Designing a nanobody against archaeal 50S ribosomal protein L18e

The target, L18e: MVKGPEDIRTIEAIKTLTAGKTAQKSKMFGLLAKTLKAPRRARPSINLDKISRFSQPKSVVVIAGKVLGAGKLSHPVDIVALTFSEQATKKIEDAGGAARDFKWLVKNGSKGVILLK

The starting nanobody: EVQLVESGGGLVQPGGSLRLSCAASGFTIDNYFMAWFRQAPGKEREFVAESAWGPIADYGASVVGRFTMSRDDSKNTVYLQMNSLRAEDTAVYYCAASLSYGGDGGPQYWGQGTLVTVSS

The site on the target combines a hydrophobic strand (Ile114, Leu115, Leu116), the loop before it (Ser110 to Val113), and helices bearing Met28, Leu31 and Phe54. Target Lys27, Lys50, Lys111 and Lys117 add positive charge. Numbering is sequential along each chain, and CDR1 to CDR3 are the nanobody's binding loops.

All structures and effects on binding here are computed estimates, plausible but never measured. Each variant carries substitutions in the binder and is compared with the parent, the best design so far.

Binder Phe33 rests on target Leu115, and binder Asp104 forms a salt bridge with target Lys111. With phenylalanine 33 to valine and aspartate 104 to phenylalanine, does the binder become less sticky?

Prediction: Yes, less sticky. The variant cannot be placed reliably on the target. A smaller hydrophobic contact, the lost charge pair, or both could be responsible.

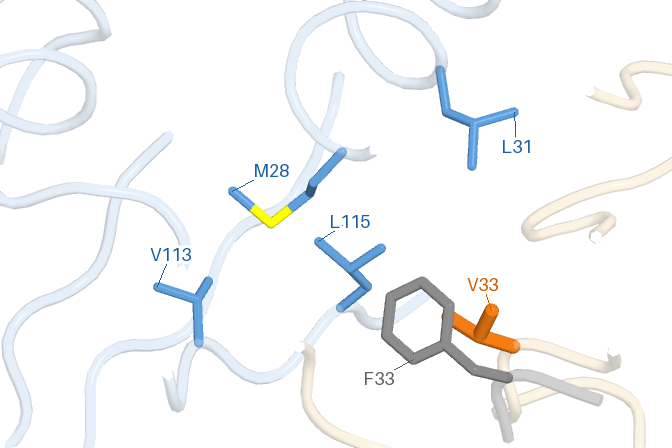
Phenylalanine 33 to valine near target Leu31 and Leu115, with the old side chain gray, the new one orange and target residues blue. In every panel, a dashed line is a polar contact in that particular model; the discussion ignores those that don't recur across predictions.

In CDR1, Asn31 lies against target Phe54 and Leu116 and hydrogen bonds to the backbone of Lys117, while Tyr59 in CDR2 grazes target Lys27. Is asparagine 31 to tryptophan with tyrosine 59 to glutamate better, worse or a tie?

Prediction: Worse. No dependable binding arrangement emerges. Tryptophan may be too bulky to replace the small amide, though the glutamate could contribute.

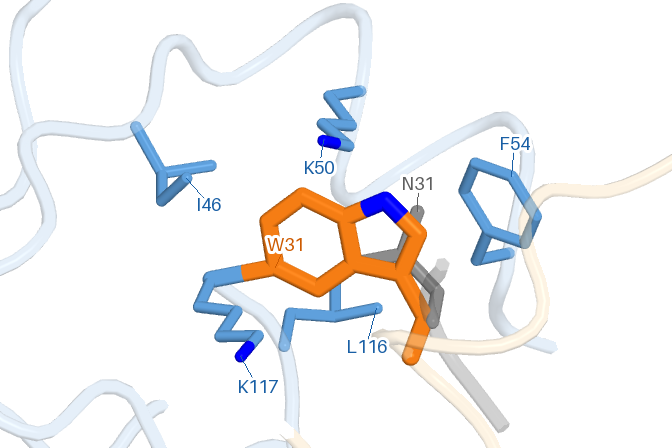
Asparagine 31 to tryptophan, near target Phe54, Leu116 and Lys117.

Ser100 in CDR3 sits against target Gly112. Does serine 100 to aspartate make a better binder?

Prediction: No, a worse one. Its placement becomes uncertain, perhaps because a carboxylate is poorly accommodated so close to the target's backbone.

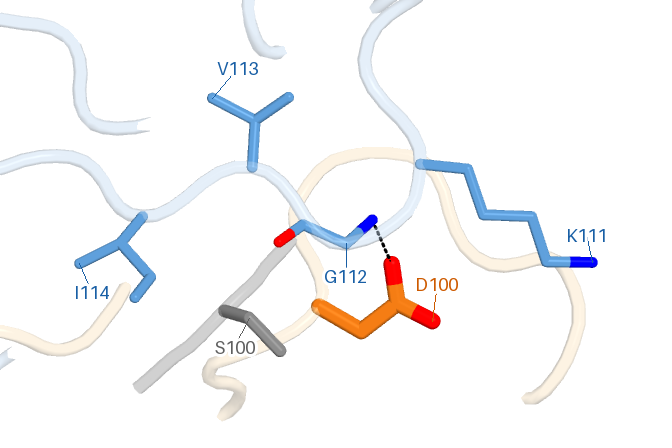
Serine 100 to aspartate, beside target Lys111 to Ile114.

Ile56 in CDR2 contacts target Leu31 and Lys34. With isoleucine 56 to valine, does the binder become less sticky?

Prediction: No, it becomes stickier, and this variant is the new parent. Val56 only brushes the same residues. The shorter side chain may let the loop settle more comfortably, but the contacts alone do not explain the gain.

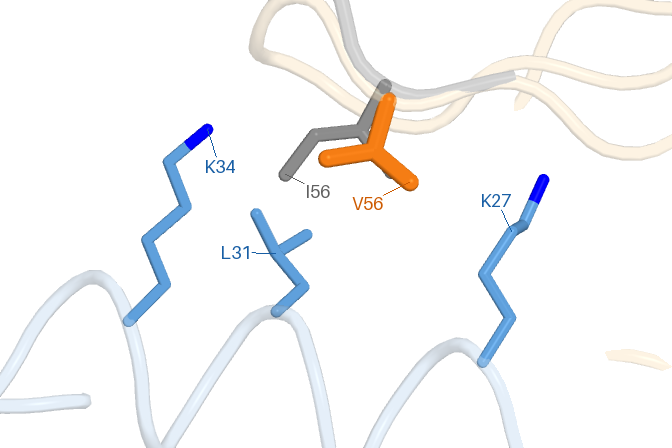
Isoleucine 56 to valine near target Leu31 and Lys34, with the old binder laid onto the new pose.

Pro55 in CDR2 has no consistent contact with the target. How would you tag proline 55 to isoleucine: better, worse or tie?

Prediction: Worse. Ile55 does reach target Leu31 and Lys34, so added contact is not enough. Proline's rigidity may help shape this turn.

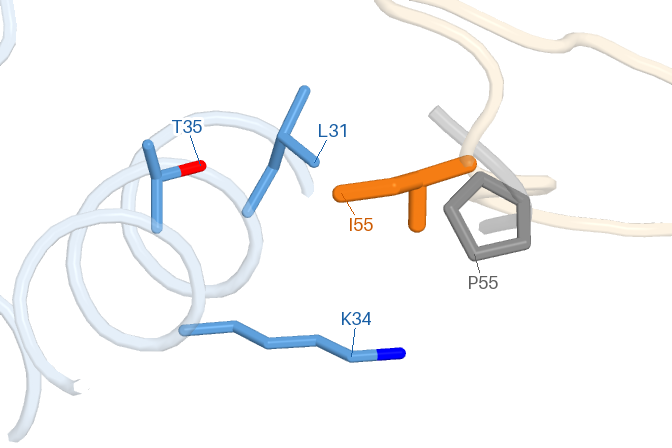
Proline 55 to isoleucine, near target Leu31, Lys34 and Thr35.

Ala52 in CDR2 lightly touches target Leu31. Does alanine 52 to phenylalanine improve the binder?

Prediction: No, it is about the same, and the parent stays. The ring lies against target Leu31 and Leu115, suggesting that there is room here but little reward for filling it.

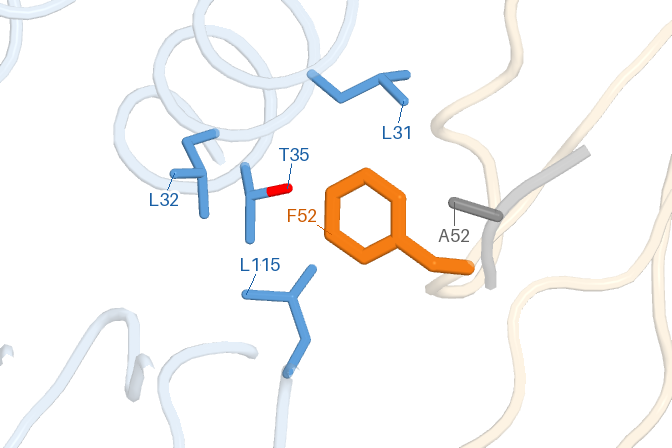
Alanine 52 to phenylalanine, near target Leu31 and Leu115.

Glu50 in CDR2 makes no lasting target contact, and Gly103 in CDR3 grazes target Gly112. Do glutamate 50 to isoleucine and glycine 103 to alanine leave the binder less sticky?

Prediction: Yes, far less sticky, with no reliable placement. CDR3 may need glycine's backbone freedom at 103, although Glu50 could also have a structural role.

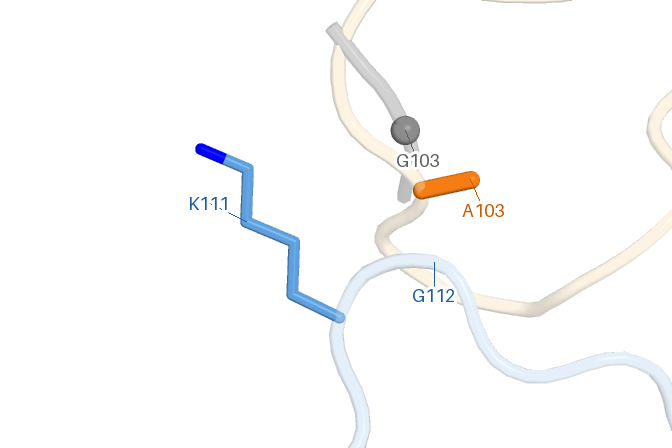
Glycine 103 to alanine near target Lys111 and Gly112, with the variant laid onto the parent's pose.

Binder Pro55 still has no steady partner, and Asp104 still pairs with target Lys111. Is proline 55 to isoleucine together with aspartate 104 to proline better, worse or a tie?

Prediction: A tie, so neither is kept. Ile55 meets target Leu31, Pro104 loses the salt bridge, and binder Asp58 gains one with target Lys27. Since Ile55 alone is unfavorable, Pro104 appears to compensate, and the Lys111 pairing seems dispensable.

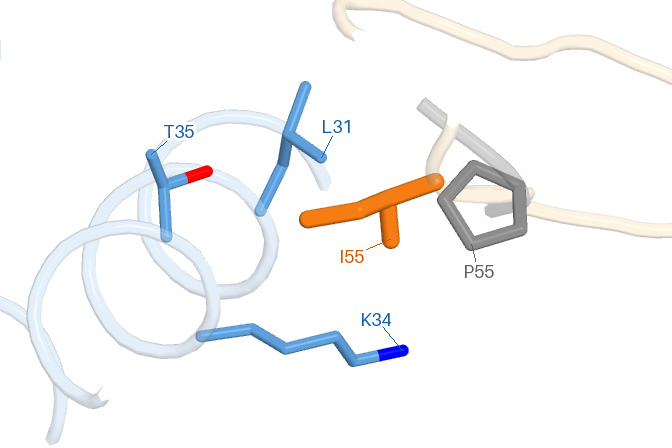
Proline 55 to isoleucine in the double variant, near target Leu31, Lys34 and Thr35.

Binder Tyr101 contacts target Met28 and Ser110 and shares backbone hydrogen bonds with Gly112 and Val113, while binder Gly103 skims target Gly112. Do tyrosine 101 to leucine and glycine 103 to glutamate make a better binder?

Prediction: No, a far worse one, without a convincing docked position. Losing the broad aromatic surface, restricting the turn at 103, or both may unseat CDR3.

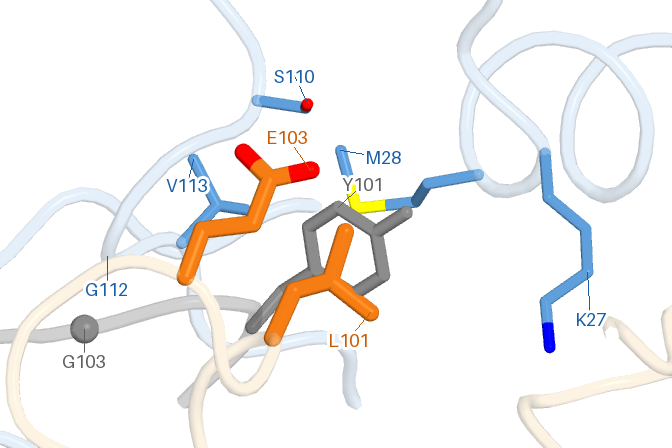
Tyrosine 101 to leucine and glycine 103 to glutamate near target Met28, Ser110 and Gly112, laid onto the parent's pose.

Asp30 in CDR1 just reaches target Lys117, and Leu99 in CDR3 nestles against target Phe54 and Ile114. With aspartate 30 to threonine and leucine 99 to valine, is the binder less sticky?

Prediction: Yes, much less, and its position is unresolved. Valine may be too short for this hydrophobic patch, and removing a negative charge near lysine could add to the cost.

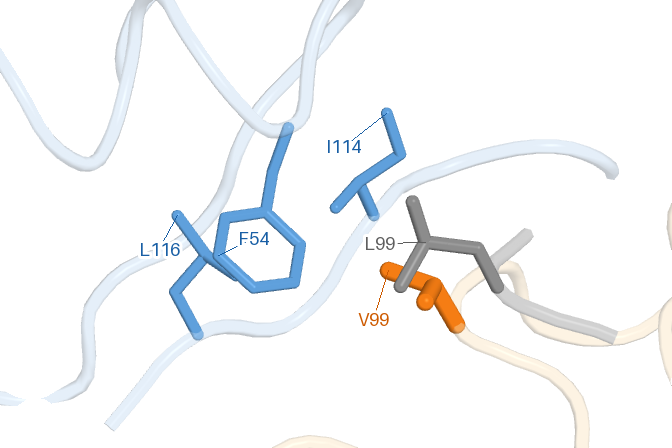
Leucine 99 to valine, near target Phe54, Ile114 and Leu116.

Binder Asn31 still touches target Phe54, Leu116 and the Lys117 backbone, and binder Ala52 brushes target Leu31. Which tag fits asparagine 31 to glutamate with alanine 52 to tryptophan: better, worse or tie?

Prediction: Far worse. No trustworthy complex forms in the model. Phenylalanine is tolerated at 52, but tryptophan may exceed the space, or glutamate may disrupt the contacts at 31.

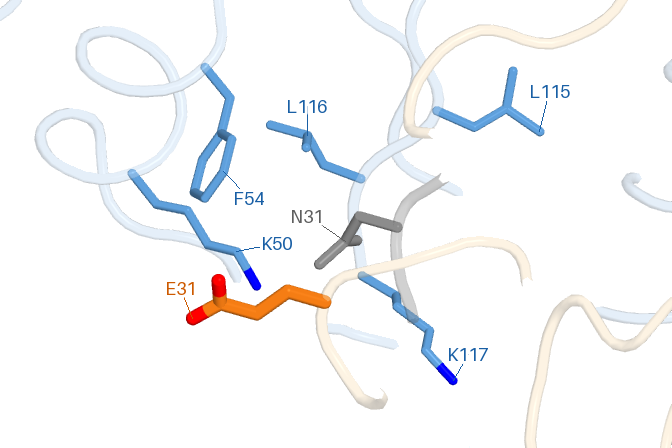
Asparagine 31 to glutamate, near target Lys50, Phe54 and Lys117.

Ser51 in CDR2 has no regular contact with the target. Does serine 51 to valine make a better binder?

Prediction: No, a worse one. Val51 has no partner either, and binder Asp58 gains a salt bridge with target Lys27. These contacts do not explain the decline.

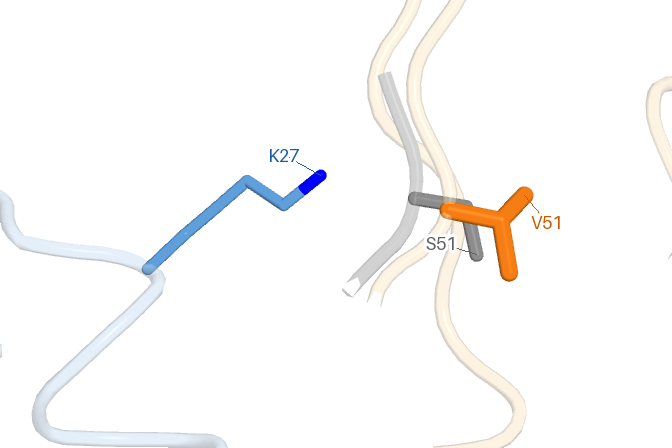
Serine 51 to valine, with target Lys27.

Neither Gly105 nor Gln108 in CDR3 steadily touches the target. With glycine 105 to valine and glutamine 108 to arginine, does the binder become less sticky?

Prediction: No, stickier, and both substitutions enter the parent. Val105 rests on target Gly112, and Arg108 hydrogen bonds to the backbone of target Phe54. The nanobody shifts, so that its Asp30 backbone bonds to target Lys117, its Asn31 bonds to target Lys50, and its Tyr32 meets target Phe54. It gives up the packing of Asn31 on target Leu116 and Ser100 on target Gly112, along with the salt bridge from framework Asp73 to target Lys117. The broader CDR3 grip probably outweighs these losses, though neither substitution can be credited alone.

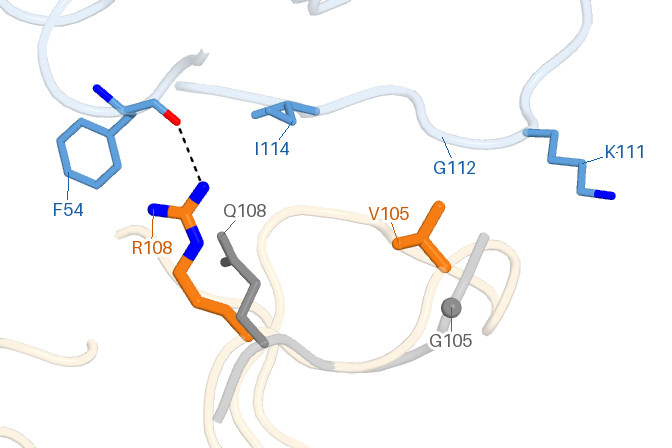
Glycine 105 to valine and glutamine 108 to arginine near target Gly112 and Phe54, with the old binder laid onto the new pose.

Binder Ser100 now hydrogen bonds to the backbone of target Val113, and binder Gly102 grazes target Lys27. Is serine 100 to glycine with glycine 102 to asparagine better, worse or a tie?

Prediction: Far better, and this becomes the parent. Neither new residue holds a steady contact, but binder Asp104 now lies against target Ser110 and pairs backbone to backbone with Gly112. Together the substitutions may let CDR3 bend to match the target loop.

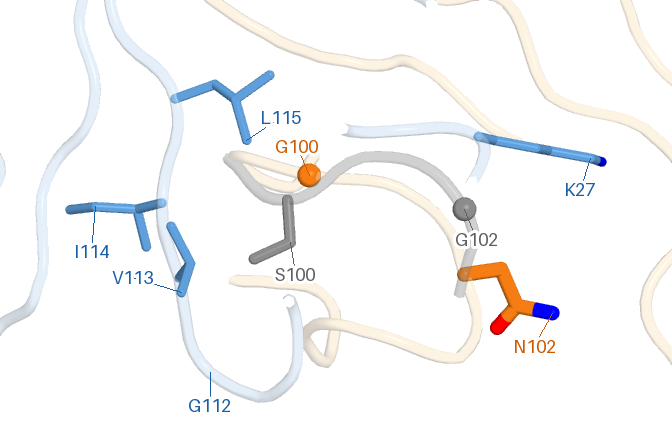
Serine 100 to glycine and glycine 102 to asparagine, near target Lys27, Gly112 and Val113.

Binder Asn31 bonds to target Lys50 and touches Phe54, while binder Asp104 hydrogen bonds to target Ser110 and Gly112. Do asparagine 31 to aspartate and aspartate 104 to lysine improve the binder?

Prediction: No, they make it far worse, with no secure placement. Reversing the charge at 104 near target Lys111 is a plausible cause, but losing the amide at 31 may matter too.

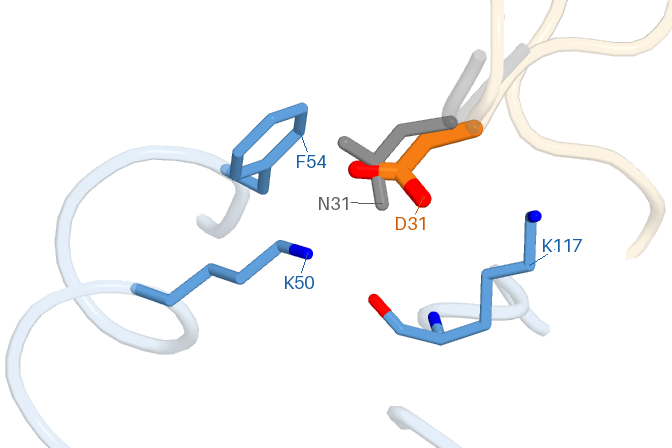
Asparagine 31 to aspartate near target Lys50, Phe54 and Lys117, laid onto the parent's pose.

Binder Leu99 fits among target Phe54, Ile114 and Leu116 and pairs its backbone with Leu115. Binder Arg108 bonds to the target's Phe54 backbone. With leucine 99 to isoleucine and arginine 108 to tyrosine, is the binder less sticky?

Prediction: Yes, far less, and the complex is poorly defined. Isoleucine branches closer to the backbone and may fit badly, while tyrosine may fail to replace arginine's hydrogen bond.

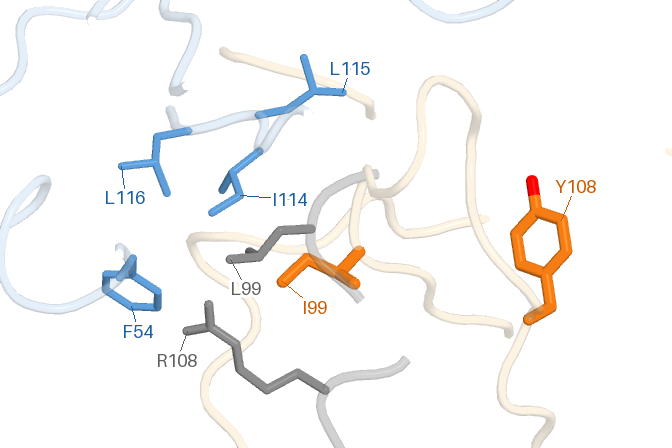
Leucine 99 to isoleucine and arginine 108 to tyrosine, near target Phe54 and Ile114 to Leu116.

The backbone of binder Gly103 hydrogen bonds to target Lys111. Would you tag glycine 103 to phenylalanine as better, worse or a tie?

Prediction: Far worse. Phe103 finds no stable partner and the nanobody shifts. Its Asp104 loses target Ser110 and trades the backbone pairing with Gly112 for a side-chain hydrogen bond. This lone substitution suggests that the turn depends on glycine's small size or flexibility.

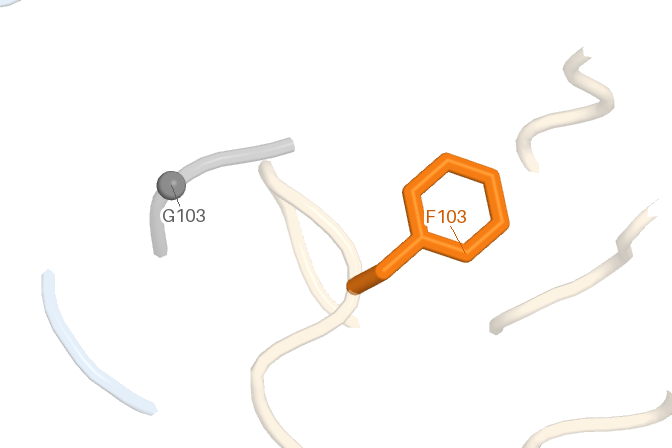
Glycine 103 to phenylalanine, with the old binder laid onto the new pose and no target residue close enough to draw.

Binder Leu99 still engages target Phe54 and the strand, and binder Tyr101 now lies on target Lys27, Met28 and Leu31. Do leucine 99 to glutamate and tyrosine 101 to tryptophan make a better binder?

Prediction: No, a far worse one that cannot be docked with confidence. Burying a charge in a hydrophobic patch is probably costly, and the larger ring may also crowd the helix.

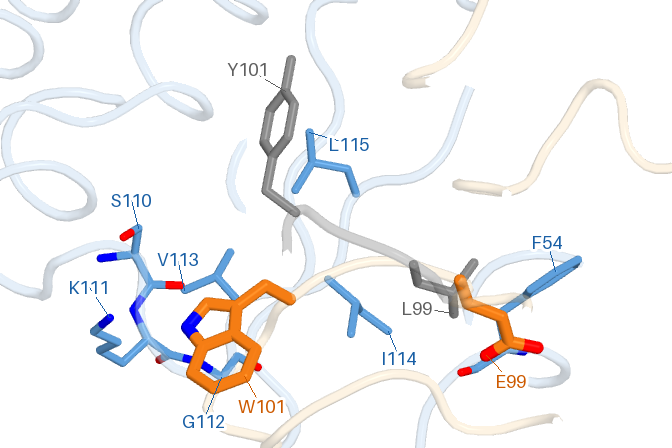
Leucine 99 to glutamate and tyrosine 101 to tryptophan near target Phe54 and Ser110 to Leu115, laid onto the parent's pose.

The best design overall carries Val56, Gly100, Asn102, Val105 and Arg108. It is predicted to bind far better than the starting nanobody, with a confidently modelled interface.

Its sequence: EVQLVESGGGLVQPGGSLRLSCAASGFTIDNYFMAWFRQAPGKEREFVAESAWGPVADYGASVVGRFTMSRDDSKNTVYLQMNSLRAEDTAVYYCAASLGYNGDVGPRYWGQGTLVTVSS

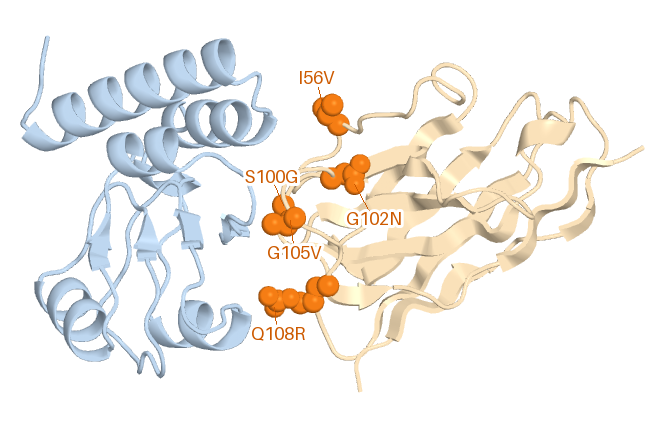
The final complex, with the target pale blue, the binder pale orange and side chains that differ from the start as orange spheres.

The predictions favor a binder that covers the target's hydrophobic surface with well-fitted side chains. Binder Leu99 sits among target Phe54, Ile114 and Leu116. The binder's aromatic Phe33 and Trp53 cover target Leu31 and Leu115, its Tyr32 meets target Phe54, and its Tyr101 lies along the helix at target Met28. Polar binder residues surround this core: Asn31 at target Lys50, Asp58 at target Lys27, Asp104 at target Ser110, and Arg108 at the target's Phe54 backbone.

They also favor a CDR3 that can follow the target's backbone, with glycine at 103, Gly100 paired with Asn102, and Val105 paired with Arg108. In CDR2 they prefer the smaller valine at 56 and give no reason to add bulk at 51, 52 or 55. They discourage aspartate at 100 and a large residue at 103 and, on the evidence of paired substitutions only, replacing Asn31, Phe33, Leu99 or Tyr101 or putting lysine at 104.